# Substitutions in a minibinder against Acropora ATP-dependent DNA helicase Q1

Target, ATP-dependent DNA helicase Q1 from Acropora: MADALQECLSQFPKIDSLKPEQKQAMEPLLAGQDVMAILQTGFGKSLIYQMFCMAKLSSNANASVLVLSPLNSIIEEQVNELNDLGLPSVQLKENDADCLKAISEGKFRFIFCSG

Starting binder, 94 residues: PLSDEEYDAFIDRVLDIIARANGDPDARPRQRAFIAEGESFIFRLRREDEESDDPNYITASEAEERAREALRDSEAEAELNSRPFRAFLRRLRR

Predicted structure:
Amino acid sequence: MADALQECLSQFPKIDSLKPEQKQAMEPLLAGQDVMAILQTGFGKSLIYQMFCMAKLSSNANASVLVLSPLNSIIEEQVNELNDLGLPSVQLKENDADCLKAISEGKFRFIFCSG
Amino acid sequence: PLSDEEYDAFIDRVLDIIARANGDPDARPRQRAFIAEGESFIFRLRREDEESDDPNYITASEAEERAREALRDSEAEAELNSRPFRAFLRRLRR
């Protein structure tokens, strides 16, 4: 678990280490548990789910994450950032059959749905 | 706009598609997380019928209560009324 977390962190060149609260959220997630995490403003909650997916990819090359977010502007930012990092990502809008087909073909690591 | 039931059905359909695409059609995504900004706390979530002495392993109902208290009067308070948060709680209780 600690090795997987360190290996994932190395893929984020702008981040030297996780803050204690981020580690506290990541450890139960990596252990397969359901988690509620409230983090202080500026603690990078998107990094939590990004690292979770990358850690899962180390054991399952087809792993992916569904993210439900209430704000479309945040989704657009995150999709662009993840694609720039080489993590294929998409926003799935309701009734988008073409997008669902692409998802069924395993093309994406992150799938975002608005609230 | 979708009703809560239609939204849950949509999420279930997407999760099934993802599971099939990932080559594991029998594995339901069991792991769920709610992440927000506010007063810091982290809890593991247990089923209502499970017993535990661990004060950091709590039910969805207690977690909802703690989240509403922790996010009261914050910018993130609105997330507790959002469709994604309500769906998160419903799925934990299923």

All structures and effects on binding are computed, and none has been tested by experiment.

## Leu2Ile and Arg13Glu

The mutant with Leu2Ile and Arg13Glu performs about like the starting binder in silico and is not retained. Binder Leu2, in a loop, rests against target Glu94, which isoleucine only grazes. On helix 1, Arg13 brushes target Leu100 and glutamate makes no lasting contact, suggesting that both positions are peripheral.

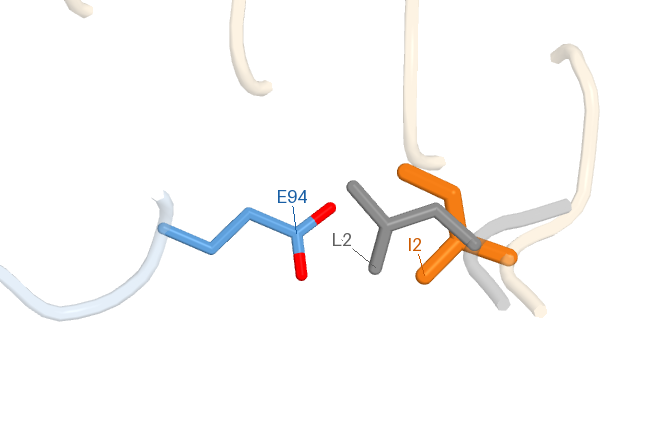
Leu2Ile beside target Glu94, with the old side chain gray, the new one orange and target residues blue. The close-ups each come from a single predicted structure, whose polar contacts are dashed; a bond that most other predictions lack is treated as absent in the text.

## Phe88Tyr

Phe88Tyr is computed to be neutral and is set aside. On helix 4, phenylalanine lightly touches target Val35 and Met36, whereas the tyrosine hydroxyl hydrogen-bonds to the Val35 backbone. Lost packing at binder Phe10, Phe34 and Ile42 may offset the gain.

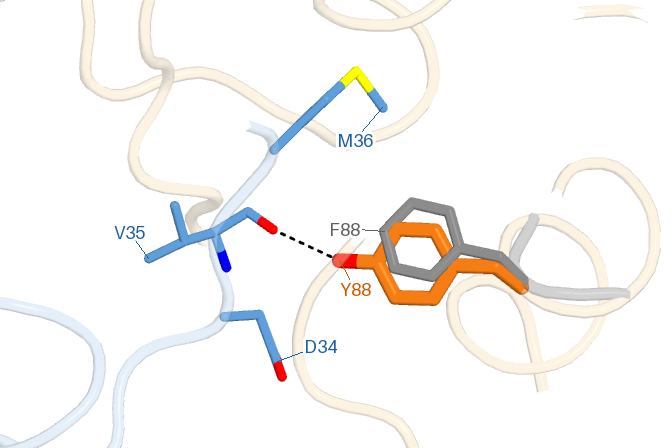
Phe88Tyr with target Asp34, Val35 and Met36.

## Leu2Ile, Arg13Tyr and Phe43Ser

Together, Leu2Ile, Arg13Tyr and Phe43Ser are expected to reduce affinity sharply, and no reliable complex emerges. Ile2 was tolerated earlier, which points toward the other substitutions. Binder Phe43, on strand 2, pairs its backbone with target Met36, and a small serine may support that strand poorly.

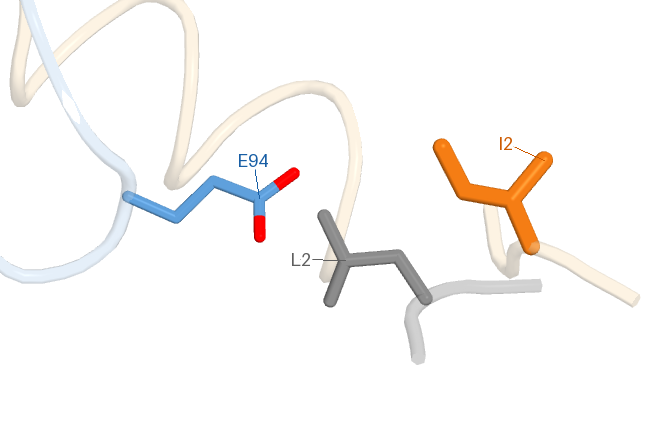
Leu2Ile near target Glu94, with the mutant overlaid on the earlier pose.

## Gln31Glu

With Gln31Glu, the modelled interaction is essentially unchanged, and the starting binder remains the working design. This loop residue stays against target Leu29, Gly32 and Phe52. Glutamate cannot donate glutamine's hydrogen bonds to the backbone of target Leu29 and Gln33, but a salt bridge to target Lys56 apparently compensates.

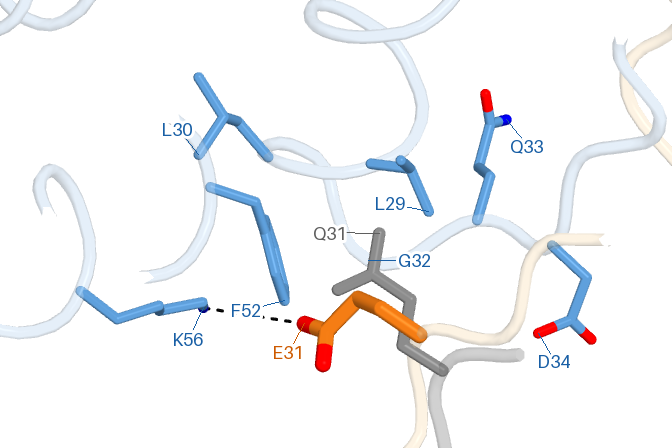
Gln31Glu among target Leu29, Gln33, Phe52 and Lys56.

## Phe34Val, Gly38Ala and Phe85Arg

Phe34Val, Gly38Ala and Phe85Arg give a mutant expected to be a much weaker binder, with no dependable placement on the target. Originally, binder Phe34 on strand 1 and Phe85 on helix 4 both contact target Met36, while loop residue Gly38 bonds to the target Leu39 backbone. Lost aromatic cover or a strained turn could be responsible.

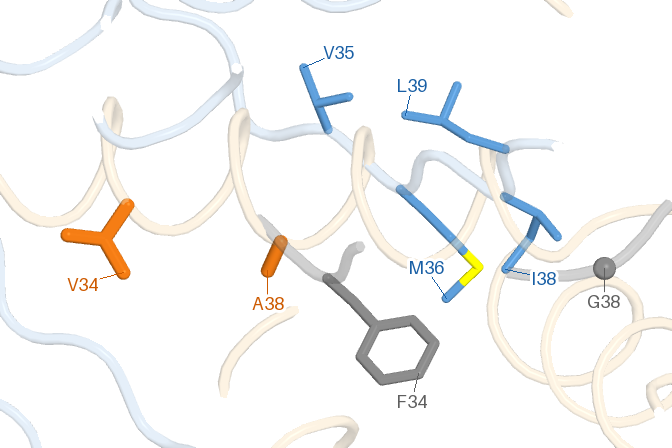
Phe34Val and Gly38Ala near target Val35, Met36, Ile38 and Leu39, with the mutant overlaid on the earlier pose.

## Arg32Tyr and Phe41Tyr

The mutant carrying Arg32Tyr and Phe41Tyr outperforms the starting binder in silico and becomes the working design. On strand 1, Arg32 forms a salt bridge with target Asp34 and pairs with the Val35 backbone, whereas Tyr32 only skims target Val35 and Ala37. On strand 2, Tyr41 keeps the backbone bond to target Ile38 but loses phenylalanine's packing. Binder Pro84 gains target Pro70, yet the contacts do not readily explain the improvement.

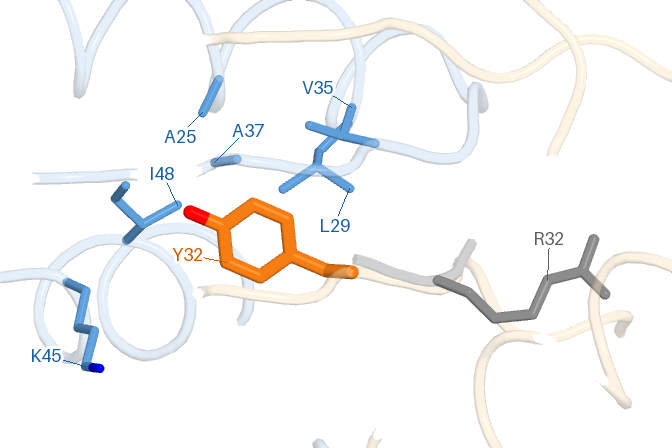
Arg32Tyr near target Val35 and Ala37, with the previous binder overlaid on the new pose.

## Phe10Tyr, Glu64Trp and Ala67Phe

Combining Phe10Tyr, Glu64Trp and Ala67Phe is computed to be unfavorable, so none is kept. Binder Phe10, on helix 1, sits against target Leu92 and Cys113; tyrosine makes only glancing contact, perhaps because its hydroxyl suits this nonpolar patch poorly. On helix 2, neither residue at position 64 engages the target, while Phe67 adds target Ile38 to alanine's Met36 contact.

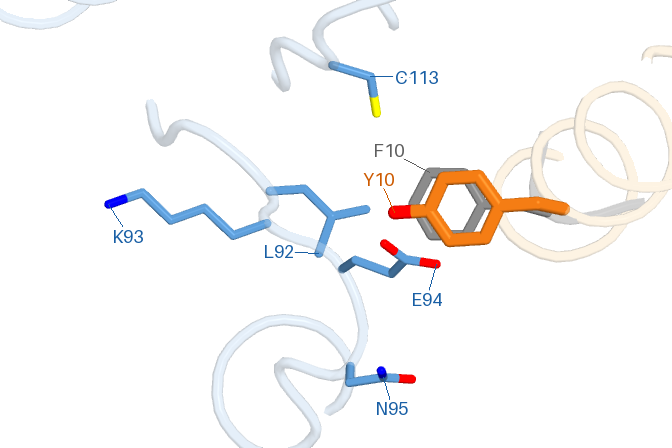
Phe10Tyr with target Leu92, Lys93, Glu94 and Cys113.

## Ile17Ala and Tyr32Arg

Ile17Ala with Tyr32Arg leaves predicted affinity about level and is not adopted. On helix 1, alanine still reaches target Ile103 and Ser104 and adds Leu100, so bulk seems dispensable here. Binder Arg32 recovers its salt bridge to target Asp34, without a net benefit to the pair.

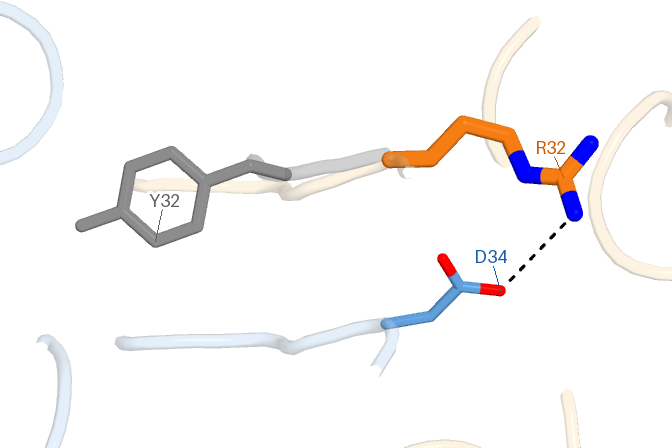
Tyr32Arg beside target Asp34, with the previous binder overlaid on the new pose.

## Leu2Tyr, Ala33His and Pro84Met

Leu2Tyr, Ala33His and Pro84Met have little combined effect in silico and are set aside. Binder Tyr2 adds a hydrogen bond to target Glu94, and His33, on strand 1, reaches target Lys45 and Ile48. On helix 4, Met84 keeps proline's partners. The loss of binder Tyr7's bond to target Ser114 may help cancel these gains.

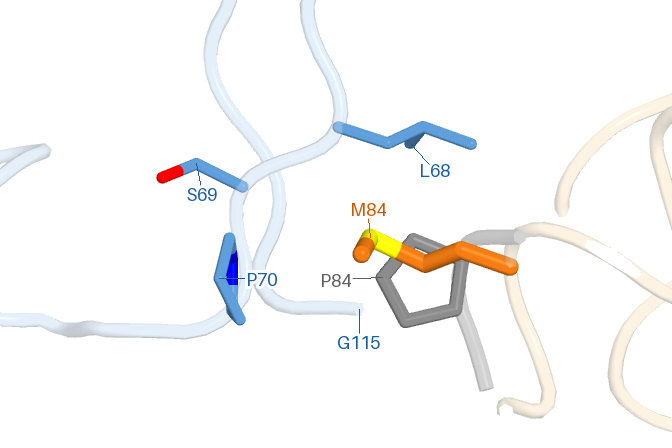
Pro84Met against target Leu68, Ser69, Pro70 and Gly115.

## Ser40Gly

Ser40Gly is expected to leave affinity much as it is, and the working design stands. In the loop between the binder's strands, serine's contact with target Glu21 gives way to a backbone bond with target Ile38, apparently an even trade.

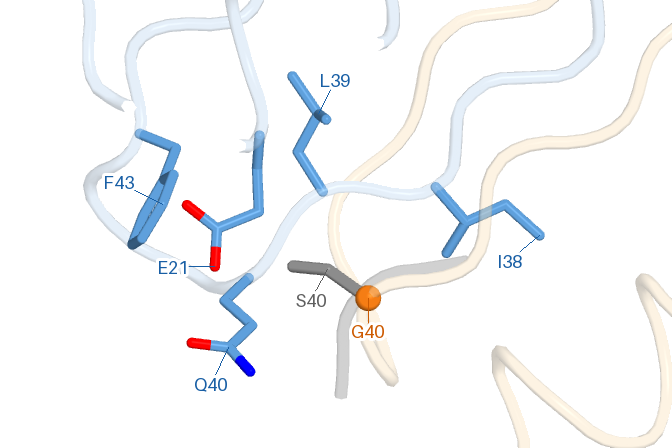
Ser40Gly near target Glu21, Ile38 and Leu39.

## Tyr32Arg and Phe43Tyr

With Tyr32Arg and Phe43Tyr, the modelled interaction gets weaker, and the mutant is dropped. Binder Arg32 pairs with the target Val35 backbone but forms no salt bridge this time. Tyr43 keeps phenylalanine's backbone bond and packing with target Met36, while binder Pro84 loses target Pro70. These shifts identify no clear cause.

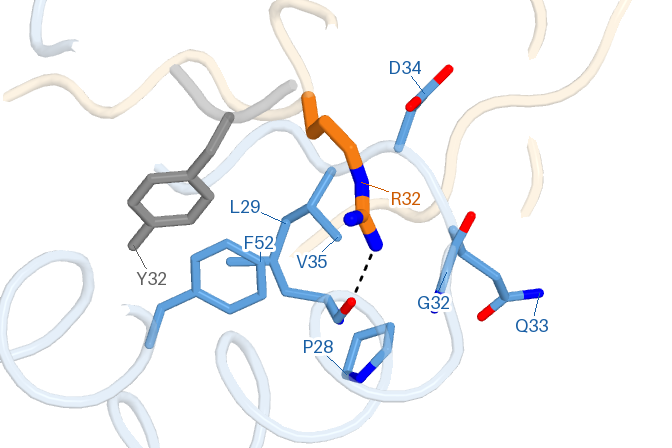
Tyr32Arg near target Gln33, Asp34 and Val35.

## Arg44Lys

Arg44Lys is computed to be roughly neutral and is not carried forward. On strand 2, lysine preserves the contact with target Pro28 and adds Gln33, suggesting that either long, basic side chain serves.

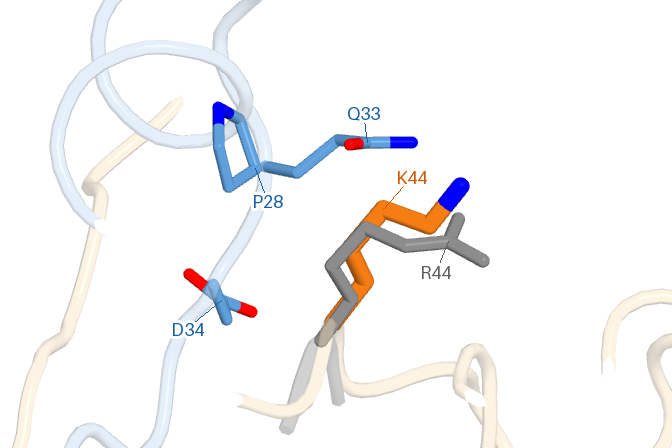
Arg44Lys with target Pro28, Gln33 and Asp34.

## Leu15Gln, Arg30Asn and Ala63Glu

The Leu15Gln, Arg30Asn and Ala63Glu mutant underperforms severely in silico and yields no trustworthy bound structure. In the working design, Leu15 on helix 1 contacts target Leu66, and Ala63 on helix 2 contacts target Met36. Polar groups at these hydrophobic sites seem a likelier cause than replacing loop residue Arg30, which only brushes the target.

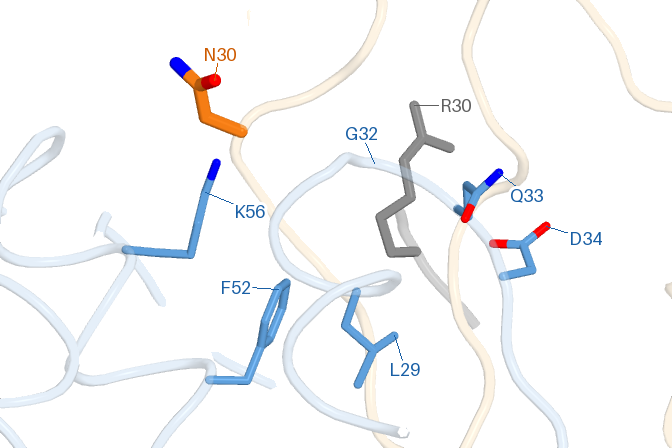
Arg30Asn near target Leu29 and Asp34, with the mutant overlaid on the earlier pose.

## Tyr32Arg, Ser40Ala and Tyr41Arg

Tyr32Arg, Ser40Ala and Tyr41Arg are together expected to reduce affinity greatly and are discarded. Binder Arg32 bonds to the target Val35 backbone, Ala40 still meets target Glu21, and Arg41 retains the bond to target Ile38. Farther away, binder Asn22 exchanges target Asn62 and Ser64 for Asn60. Positive charge near the hydrophobic target strand may be costly, but the contacts do not account for so large a drop.

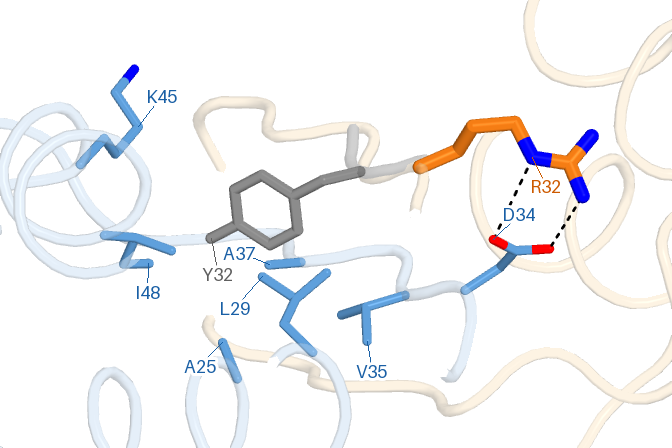
Tyr32Arg near target Asp34, Val35 and Ala37.

## Phe88Tyr with Tyr32 and Tyr41 present

Introduced into the working design, Phe88Tyr again makes no appreciable computed difference and is not kept. Packing against target Met36 is replaced by a hydrogen bond to the target Val35 backbone, seemingly of similar value.

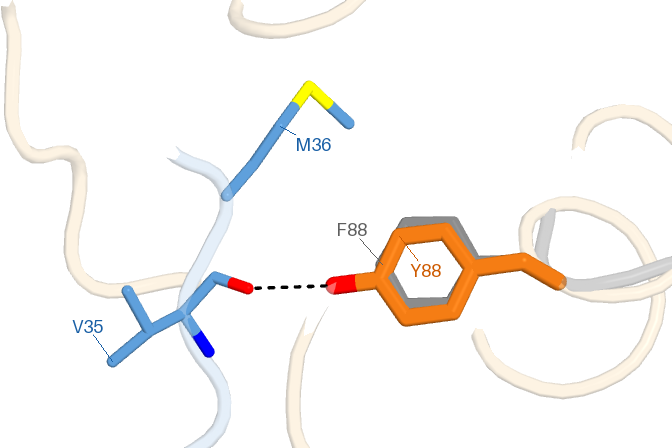
Phe88Tyr beside target Val35 and Met36.

## Asn22Gln, Arg30His and Phe43Tyr

Asn22Gln, Arg30His and Phe43Tyr are jointly expected to enhance affinity, and this mutant becomes the working design. On helix 1, Asn22 hydrogen-bonds to target Asn62 and Ser64. The longer Gln22 lies against target Ala63 and bonds to the Ser64 backbone, while its own backbone engages target Asn60 and that of binder Ala21 engages Asn62. His30 stays marginal, and Tyr43 preserves the contacts with target Met36. A better fit to the polar target loop is plausible, although no substitution is tested alone.

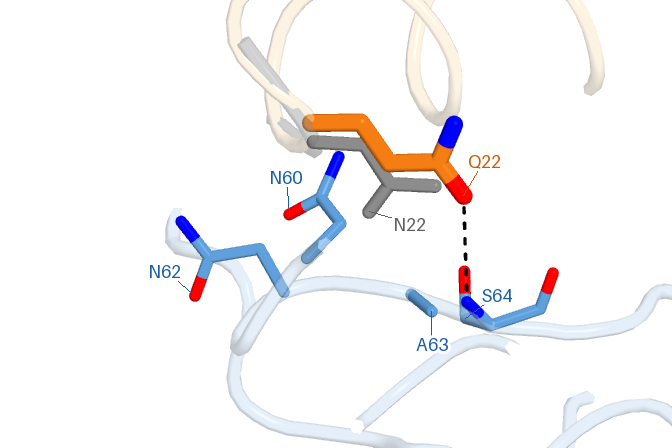
Asn22Gln with target Asn60, Asn62, Ala63 and Ser64.

## Tyr41Gln

With Tyr41Gln, the modelled interaction gets stronger, and the substitution joins the working design. Both residues bond to target Ile38 through the backbone, but binder Leu71, on helix 2, now also contacts Ile38. Removing the ring may let that helix settle closer.

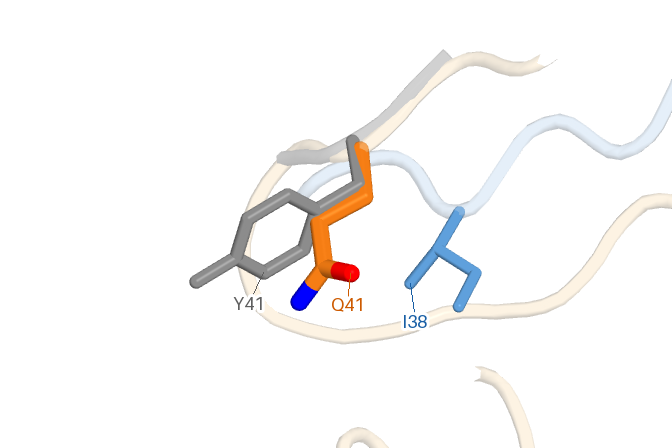
Tyr41Gln beside target Ile38.

## Ile18Gln, Ile42Asn and Leu45Arg

Ile18Gln, Ile42Asn and Leu45Arg are computed to be highly unfavorable as a set and are not retained. On helix 1, Gln18 keeps target Ile111 and bonds to Ser64, while binder Gln22 loses its own Ser64 bond. On strand 2, Asn42 bonds to target Gln24 but gives up Glu21, Ala37 and Leu39. Loop residue Arg45 gains a salt bridge to target Asp34 but loses packing with Val35 and Met36. The new polar bonds probably cannot repay the lost hydrophobic burial.

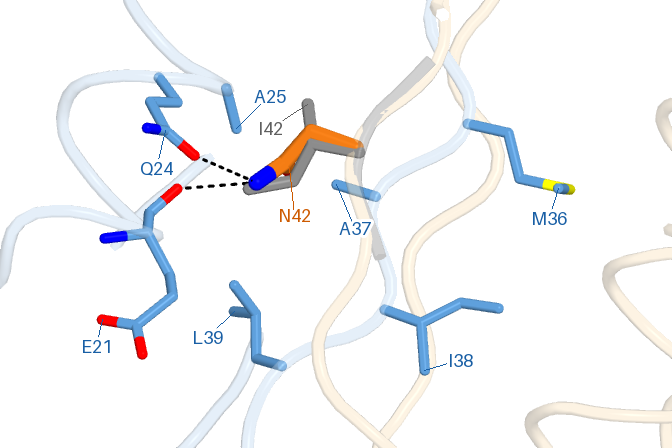
Ile42Asn among target Glu21, Gln24, Ala25, Ala37 and Leu39.

## Final design

The best design carries Asn22Gln, Arg30His, Arg32Tyr, Phe41Gln and Phe43Tyr. It is expected to be a much stronger binder than the starting sequence, and its interface is predicted with confidence. In this model, binder Tyr32 contacts target Asp34 and pairs with the Val35 backbone.

Final sequence: PLSDEEYDAFIDRVLDIIARAQGDPDARPHQYAFIAEGESQIYRLRREDEESDDPNYITASEAEERAREALRDSEAEAELNSRPFRAFLRRLRR

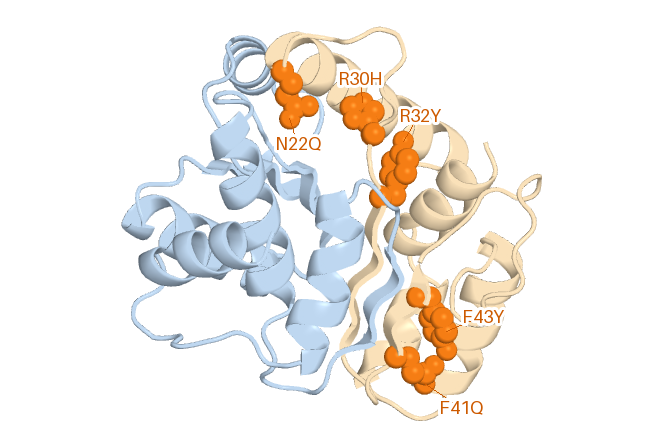
The final complex, with the target pale blue, the binder pale orange and side chains that differ from the start as orange spheres.

## What the predictions favor

The predictions favor two binder strands that pair their backbones with the target segment from Asp34 to Gln40, joined by a loop containing Gly38. Nonpolar side chains surround this pairing: binder Phe34, Tyr43, Leu45, Ala63 and Ala67 cover target Met36, Leu71 meets target Ile38, and Ile42 reaches target Ala37 and Leu39. At binder position 41, neutral glutamine is preferred to tyrosine.

Helix 1 supplies another hydrophobic face, with binder Phe10, Ile11, Val14, Leu15 and Ile18 against target Leu66, Leu68, Leu92, Ile111 and Cys113. Polar groups fit at the margins, where binder Gln22 meets the target's Asn60 to Ser64 stretch and binder Glu79 pairs with target Lys45. Binder positions 2, 17, 31, 40, 44 and 88 tolerate the alternatives tried.

The predictions argue against polar or charged residues at the hydrophobic contacts, against shrinking the aromatics at binder positions 34 and 43, and against arginine at 41, although each warning rests on mutants with several substitutions. An added hydrogen bond or salt bridge brings little predicted benefit when it displaces existing contacts.